# Side-chain changes in a minibinder against a Sporomusaceae phosphoesterase

The binder covers a surface of the Sporomusaceae phosphoesterase formed mainly by β-strands and their adjoining loops. The surface includes an exposed strand edge and a patch of proline, valine and leucine side chains, bordered by threonines and charged residues.

Target sequence: MKKIGVISDTHGRGIMVNQAVKALPDMDLWLHAGDNSQDIRFFEGLTTVPVVAAAGNCDGYHATAKLDEFLTVEGKSIWLTHGHRYEVKYGTRELIEKAHNLAVDIVIYGHSHIPDITWEGDLLVLNPGSAGFPRGNVPTCALLVIDQGKVTAQIIDIR

Starting sequence of the 63-residue binder: RWSAALRFTISAETFARDKERLPERVEVEGRTYRLARLRQNGAGMLAARIEGDRAEVLQLRRQ

This is the structural model for those sequences.
């Protein structure tokens, strides 16, 4: 069983990164879906596990994170993207179409600041919500679990 | 002895940005990897193998 912390839209709020790590202290990997990718710096001193980010729309053109990051974790393929280029504030249709064309097992996005766990066939569509600036809800992150080829996810309240 | 606590792949560009490869090599499950660490704080025991534009990364655990 491998546990992946998923966070997004932290918007410079390091205290909320700290709250996420306190809620999920024993992750194997952290993924950040952007806004801002530079906020992975706040994991320093909180964890020794790898942290990987994609760039969001608020990450200026000098950001070093890729707009799309692709990972394989324990045999599952993950597309990590912020989603701002796919109209995700208006629905996930374009994102899902691209994820199917890419044949990934998991797409992780952000941007909407609204948590989402949706299964489209064998595809997991996951938005952890906003840790820094939630919209109409509490600050959140997500727990993603890969266990012997089975994938599960849950939204975590990090107040 | 080392085992893999986590195995993942990532783009070689992202790996090179965030991780420092070290000169040492280790064998894990019959394959040779180069040791690596996080560039910022040196924490964690990583090992990597670069093939093309991809990096296979192990988070190591002592047995």
């Amino acid at each position: 069983m491998k546990k992946i912390g998923v966070i997004s839209d932290t918007h410079g709020r390091g205290i909320m990164v700290n709250q996420a790590v306190k809620a999920l202290p024993d992750m194997d990997l952290w993924l950040h879906a952007g806004d801002n990718s530079q906020d992975i710096r706040f994991f320093e001193g909180l964890t020794t596990v790898p942290v990987v980010a994609a760039a969001g729309n608020c990450d200026g053109y000098h950001a070093t994170a890729k707009l799309d990051e692709f990972l394989t974790v324990e045999g599952k393929s993950i597309w990590l993207t912020h989603g701002h280029r796919y109209e995700v504030k208006y629905g996930t249709r374009e994102l899902i179409e691209k994820a199917h064309n890419l044949a990934v097992d998991i797409v992780i996005y952000g941007h909407s600041h609204i948590p989402d766990i949706t299964w489209e066939g064998d595809l997991l569509v996951l938005n952890p919500g906003s840790a820094g600036f939630p919209r109409g809800n509490v600050p959140t992150c997500a727990l993603l679990v890969i266990d012997q080829g089975k994938v599960t996810a849950q939204i975590i309240d990090i107040r | 002895r080392w085992s893999a606590a986590l195995r993942f792949t990532i783009s070689a560009e992202t790996f090179a940005r965030d991780k420092e490869r070290l000169p040492e090599r280790v064998e894990v499950e019959g394959r040779t990897y180069r040791l690596a660490r996080l560039r910022q704080n040196g924490a964690g025991m990583l090992a990597a193998r670069i093939e093309g534009d991809r990096a296979e990364v192990l988070q190591l655990r002592r047995q």

The binder's first strand pairs with the target's strand edge, with Arg7 and Thr9 making backbone hydrogen bonds to the target's Glu74 and Thr72. Its first helix lies by the target's Thr64, Lys66 and Glu69. All structures and binding effects here are model predictions, and experiments might show otherwise. Each mutant is compared with the parent sequence, meaning the best design up to that point.

1. G44S changes a binder loop glycine that only grazes the target's Thr48. Predicted affinity is essentially unchanged, and the parent sequence stays. Ser44 donates a hydrogen bond to the backbone of Thr48, but such a bond may gain little if it simply replaces one made to water.

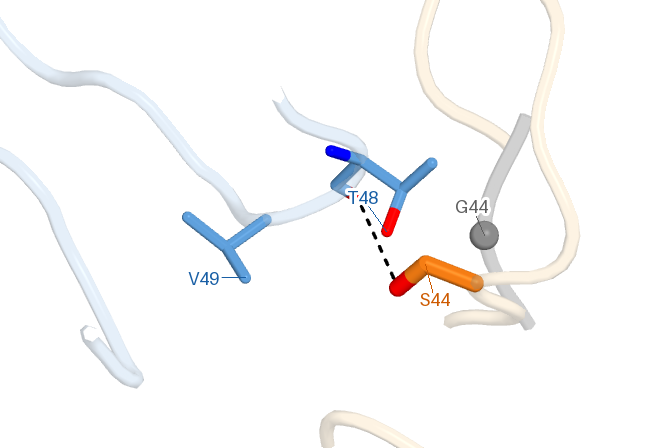
G44S beside the target's Thr48 and Val49, with the old side chain in gray, the new one in orange and target residues in blue. Throughout, dashed lines are the polar contacts of just the one model drawn; the text goes by what most predictions agree on, which may be fewer bonds.

2. In the binder's first strand, L6Q replaces a leucine that rests against the target's Lys2 and Asp28. The mutant is predicted to bind much more weakly and is dropped. No reliable complex emerges, so the contacts of Gln6 are unknown. Leucine probably covers the hydrocarbon parts of these charged residues in a way that a polar amide cannot.

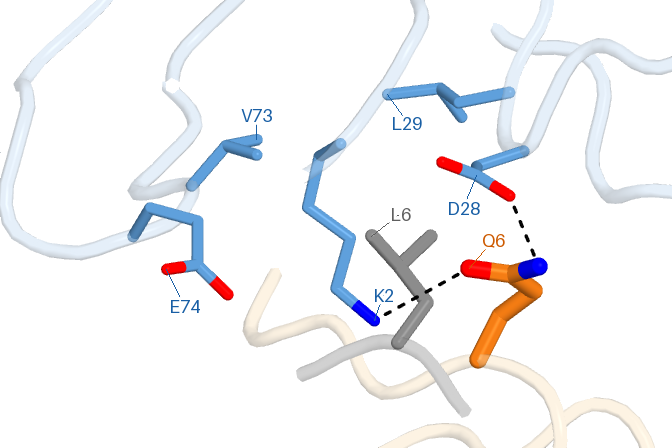
L6Q with the target's Lys2, Asp28, Leu29, Val73 and Glu74.

3. F8L shrinks a side chain on the same face of that strand, where the phenylalanine lies against the target's Pro50 and Val73. The calculation disfavors the change, and Phe8 is kept. The mutant's placement is uncertain. Because leucine is also nonpolar, the loss suggests that the size or flat shape of the ring matters.

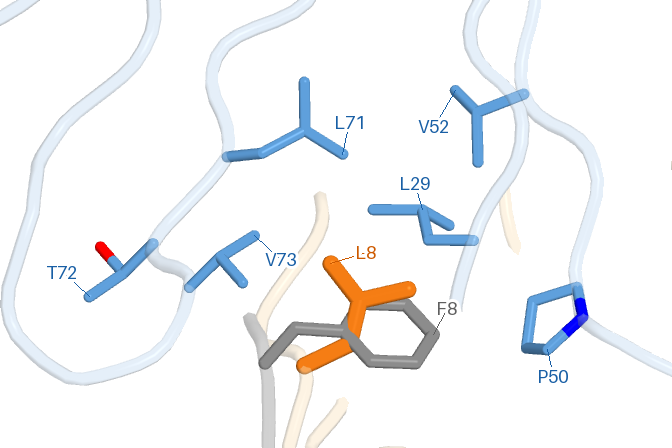
F8L among the target's Leu29, Pro50, Val52, Leu71 and Val73.

4. A43L enlarges a binder loop alanine in contact with the target's Thr48. It is predicted to be tolerated, without benefit, and is not retained. Leu43 touches the same threonine and finds no further partner, so its extra carbons probably remain largely exposed.

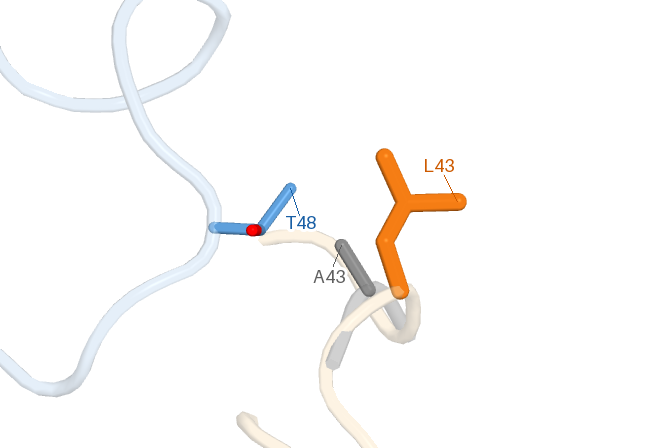
A43L next to the target's Thr48.

5. Q59L alters the binder's sixth strand, where glutamine makes only glancing contact with the target's Asp28, Thr48, Val49 and Pro50. This mutant is predicted to bind more tightly and becomes the parent sequence. Leu59 settles against Val49 and Pro50, and the binder's Leu38 now reaches Pro50 too. A likely explanation is that leucine buries these nonpolar groups without the cost of stripping water from an amide.

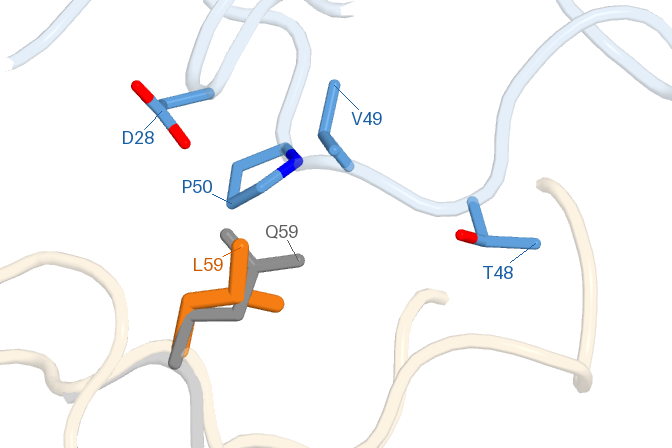
Q59L with the target's Asp28, Thr48, Val49 and Pro50.

6. G44S is now made in the Q59L background, where the binder's Gly44 still just brushes the target's Thr48. Again the calculation shows no clear preference, and glycine stays. The serine's bond to the Thr48 backbone reappears. The binder's Ile10 trades the target's Leu71 for Val52 and Glu69, and its Gln40 meets the target's Glu44, with no evident net effect.

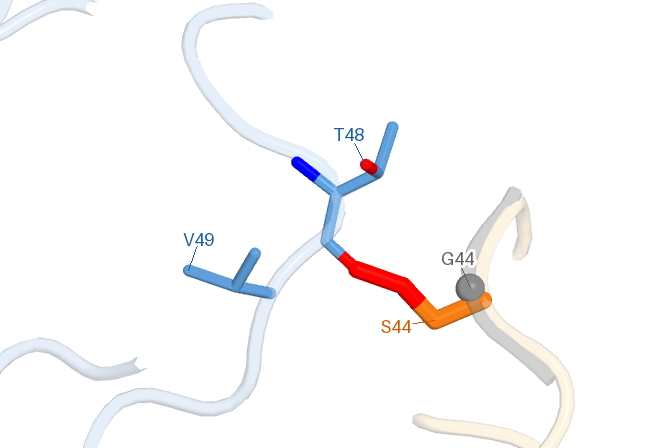
G44S in the Q59L background, near the target's Thr48 and Val49.

7. F8K substitutes lysine for the binder's ring that contacts the target's Pro50 and Val73. Predicted affinity falls steeply, and the change is discarded. The binder cannot be positioned with confidence. Lysine would lose the ring's packing, as leucine presumably does, and also bring a charge into nonpolar surroundings, which may explain the larger penalty.

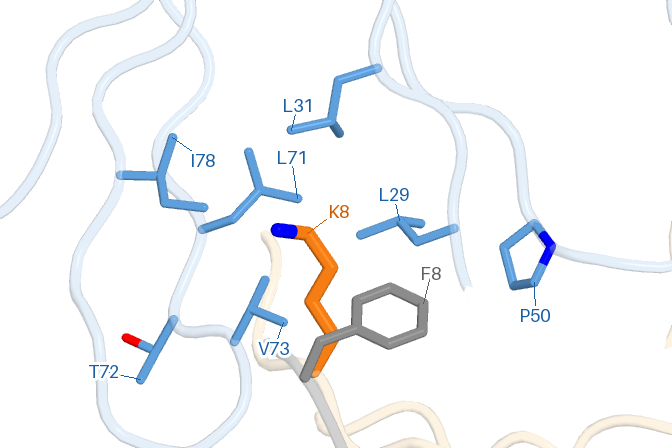
F8K overlaid on the parent's pose, with the target's Leu29, Pro50, Leu71 and Val73.

8. K19A trims a lysine in the binder's second strand that has no lasting contact with the target. The change is predicted to be advantageous, so the parent sequence becomes K19A/Q59L. Ala19 makes no lasting contact either, although the binder's Ile10 gains packing against the target's Val52 and Glu69. Those contacts also appear in mutant 6 without benefit, so they do not by themselves explain the gain.

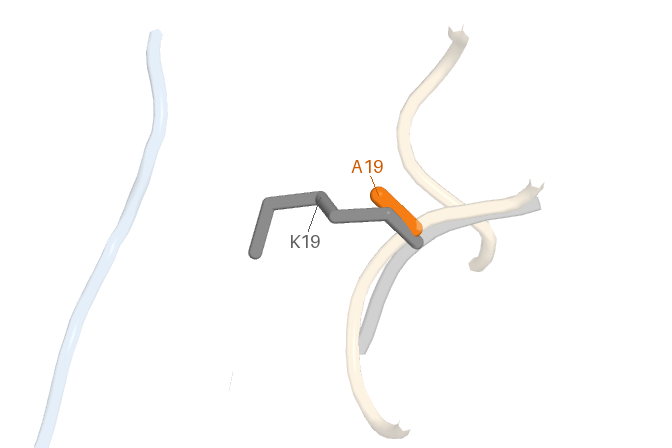
K19A, with no target residue near enough to be drawn.

9. L6P puts proline in place of the binder's leucine, which in this parent sequence contacts the target's Lys2, Asp28, Leu29 and Glu74. It is predicted to be severely damaging and is rejected. There is no dependable model of the complex. Like glutamine, proline probably fails to reproduce leucine's packing, and its constrained backbone may also distort the pairing strand.

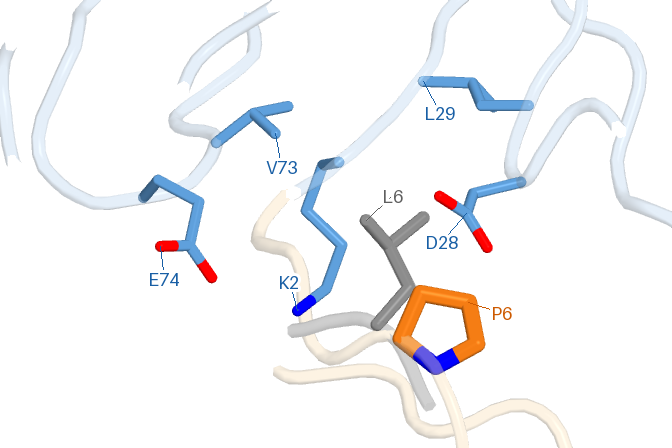
L6P with the target's Lys2, Asp28, Leu29, Val73 and Glu74.

10. In the binder's fifth strand, L46F enlarges a leucine that scarcely reaches the target's Pro50. The mutant is strongly disfavored by the calculation, and Leu46 remains. Phe46 does contact Pro50, but the binder's Leu38 loses that proline, and its Leu6 loses the target's Leu29 and Glu74. The ring may crowd the interface and displace more useful packing than it supplies.

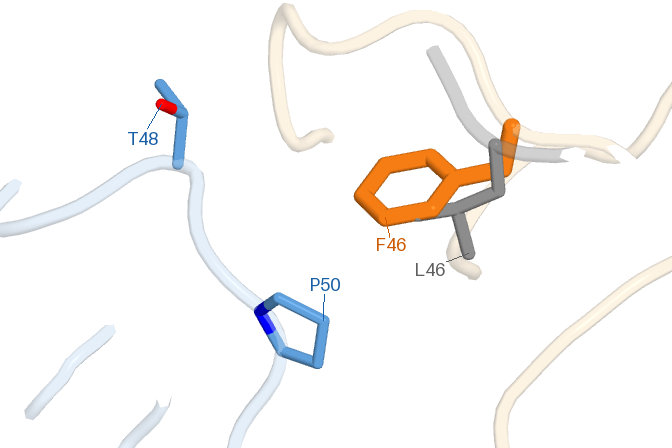
L46F near the target's Thr48 and Pro50.

11. R61W replaces an arginine in the binder's sixth strand that lightly touches the target's Asp28. Predicted affinity falls, so the arginine is kept. Trp61 finds no steady partner on the target. Losing a positive charge near the aspartate could account for this, though so slight an original contact leaves the explanation tentative.

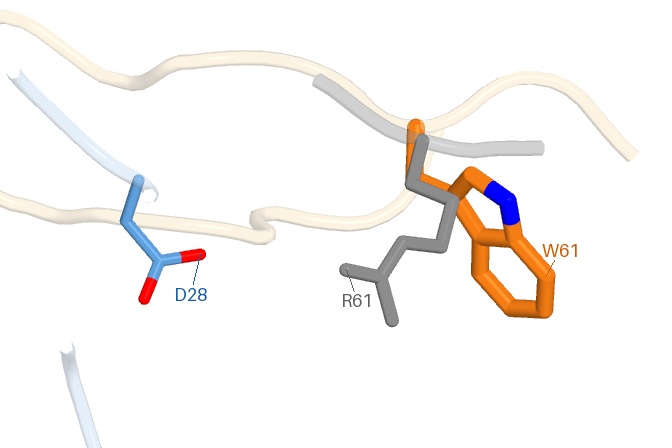
R61W beside the target's Asp28.

12. S11G removes the side chain of a binder serine that lies against the target's Lys66 and hydrogen-bonds to Glu69 through both its hydroxyl and its backbone. Much weaker binding is predicted, and the mutant is set aside. Its bound arrangement is unresolved. Glycine cannot supply the hydroxyl bond, and its flexibility may loosen the junction between the first strand and helix.

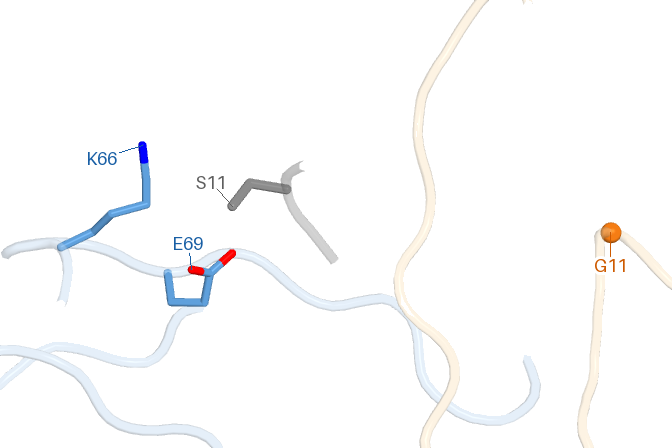
S11G overlaid on the parent's pose, with the target's Lys66 and Glu69.

13. A5G changes a first-strand alanine of the binder whose backbone hydrogen-bonds to the target's Lys2. The calculation rates it about level with the parent sequence, which is retained. Gly5 keeps only a faint contact with Lys2, while the binder's Asn41 gains one with the target's Thr47. The bond at this end of the strand appears dispensable, or easily offset.

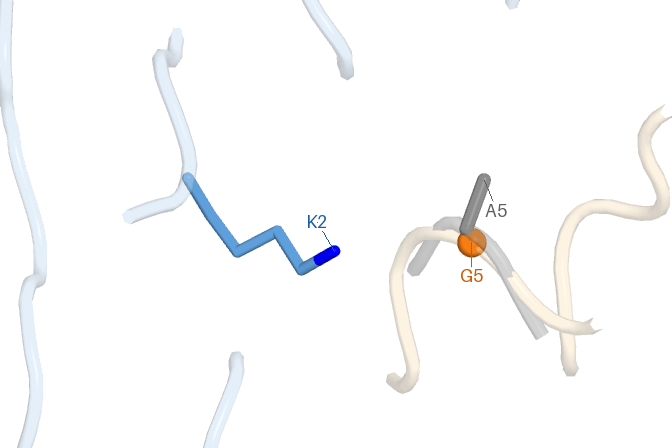
A5G next to the target's Lys2.

14. L6K introduces a positive charge where the binder's leucine nestles among the target's Lys2, Asp28, Leu29 and Glu74. The predicted loss of affinity is large, and leucine stays. No trustworthy pose is obtained, despite the acidic neighbors that might pair with lysine. Together with L6Q and L6P, this suggests that the site depends on leucine's nonpolar bulk and shape.

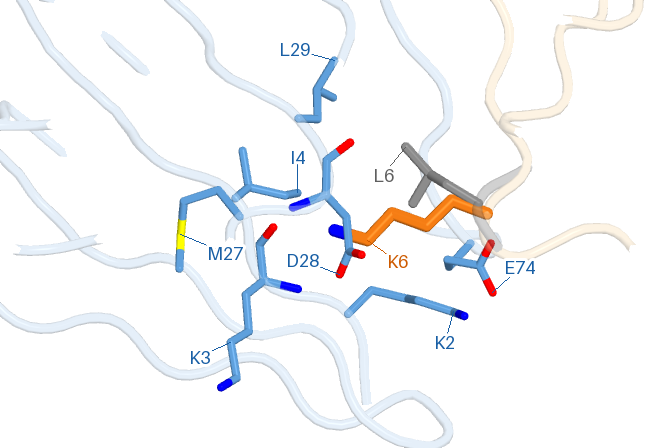
L6K overlaid on the parent's pose, with the target's Lys2, Asp28, Leu29 and Glu74.

15. D18L replaces an aspartate in the binder's first helix that makes marginal contact with the target's Val51. The mutant is predicted to bind far more tightly, and D18L/K19A/Q59L becomes the parent sequence. Leu18 packs against the target's Pro50. The gain plausibly comes both from covering more of the nonpolar patch and from removing a carboxylate that is costly to shield from water.

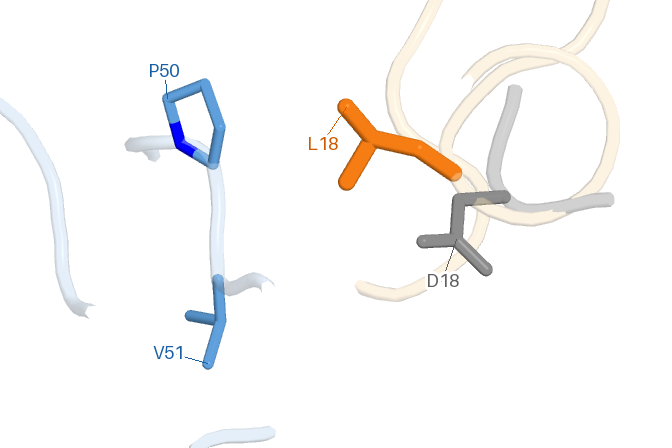
D18L with the target's Pro50 and Val51.

16. L18F exchanges that binder leucine, resting on the target's Pro50, for an aromatic ring. Predicted affinity holds roughly steady, and Leu18 is kept. Phe18 reaches both Pro50 and Val52, and the binder's Leu38 and Leu46 gain contacts with the target's Thr48 and Pro50, respectively. However, the binder's Thr9 loses a hydrogen bond to Thr72, and Leu59 leaves Pro50. Either nonpolar residue seems to serve, with the larger one mostly redistributing the packing.

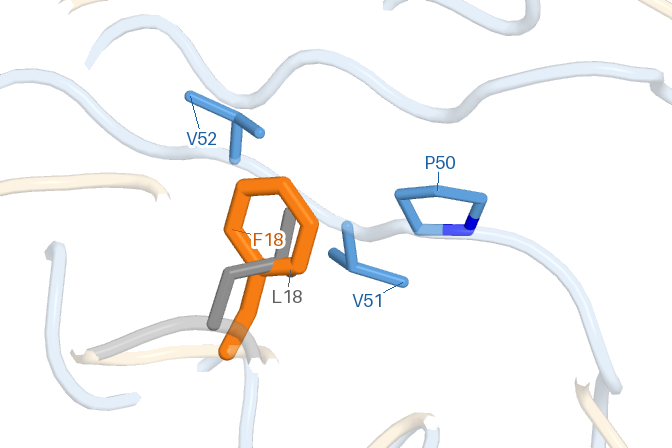
L18F with the target's Pro50, Val51 and Val52.

17. G44R places a long, charged side chain at the binder's loop glycine, which hardly contacts the target's Thr48. The change is predicted to be neutral and is not adopted. Arg44 hydrogen-bonds to the backbone and side chain of Thr48, while the binder's Leu59 loses the target's Val49 and its Arg61 loses a salt bridge that the parent sequence now makes with Asp28. As with serine, polar bonds here seem to bring no net return.

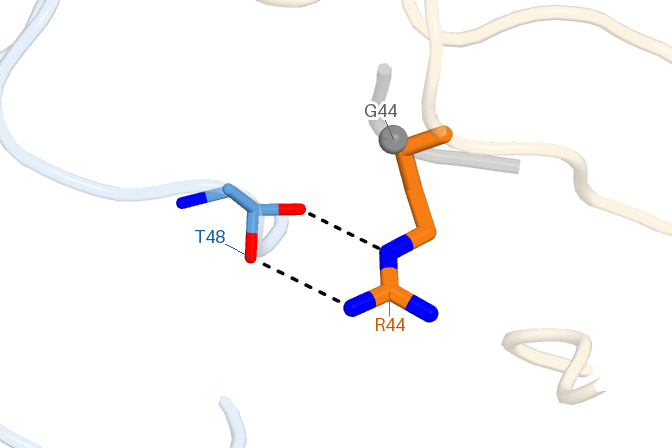
G44R beside the target's Thr48.

18. E13K reverses the charge of a glutamate in the binder's first helix that forms a salt bridge with the target's Lys66. It is predicted to be tolerated, though no better, so Glu13 stays. Lys13 has no persistent target contact, and the binder also loses Ser11's packing on Lys66 and Arg61's bridge to Asp28. These ion pairs probably contribute little because water screens them.

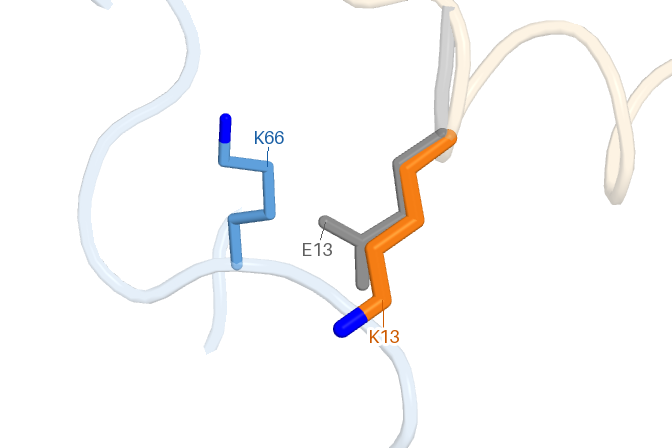
E13K near the target's Lys66.

19. R17Y changes an arginine in the same binder helix that lies against the target's Thr64 and hydrogen-bonds to its backbone. The calculation neither favors nor disfavors it appreciably, and the parent sequence stands. Tyr17 preserves the packing without the hydrogen bond, and the binder's Ile10 loses contact with the target's Val52 and Glu69. The ring may cover Thr64 about as usefully as arginine does.

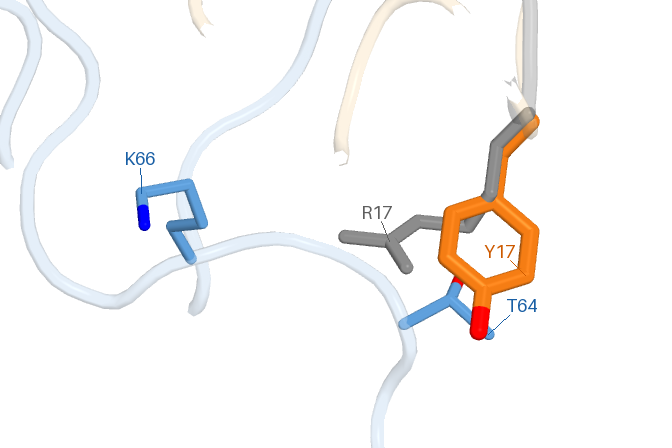
R17Y with the target's Thr64 and Lys66.

The best design overall is D18L/K19A/Q59L, which has a confidently modelled interface and is predicted to bind far more tightly than the starting sequence.

Final sequence: RWSAALRFTISAETFARLAERLPERVEVEGRTYRLARLRQNGAGMLAARIEGDRAEVLLLRRQ

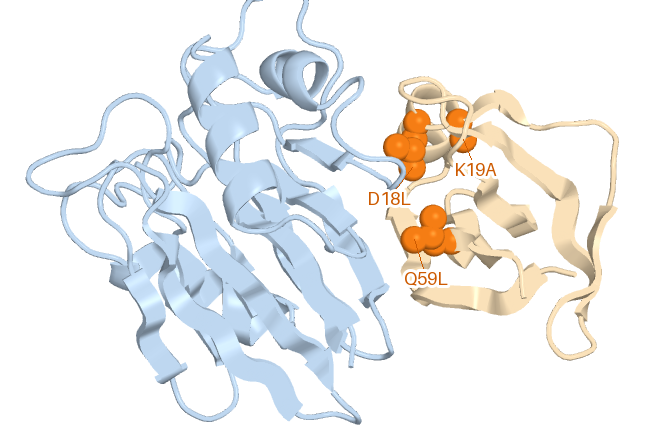
The final complex, with the target in pale blue, the binder in pale orange and the side chains changed from the start as orange spheres.

Against this target, the predictions favor a paired strand supported by well-fitted nonpolar side chains. The binder's Arg7 and Thr9 provide the backbone pairing and Ile10 packs on the target's Val52, Glu69 and Leu71, although these positions were not varied. The most sensitive positions tested in that strand call for leucine at 6, an aromatic ring at 8 and the serine at 11 that bonds to the target's Glu69. Around the target's Val49 and Pro50, the calculation prefers nonpolar residues to the original polar ones: leucine or phenylalanine at binder position 18 and leucine at 59, alongside Leu38. It also prefers alanine to lysine at 19, for unclear reasons, and arginine to tryptophan at 61, near the target's Asp28.

The changes predicted to do most harm are glutamine, lysine or proline at binder position 6, lysine at 8, glycine at 11 and a bulky ring at 46, and even leucine at 8 is best avoided. Positions 5, 13, 17, 43 and 44 accept the changes tried but gain nothing. In these models, covering the target's nonpolar patch without crowding it counts for more than adding hydrogen bonds at its rim.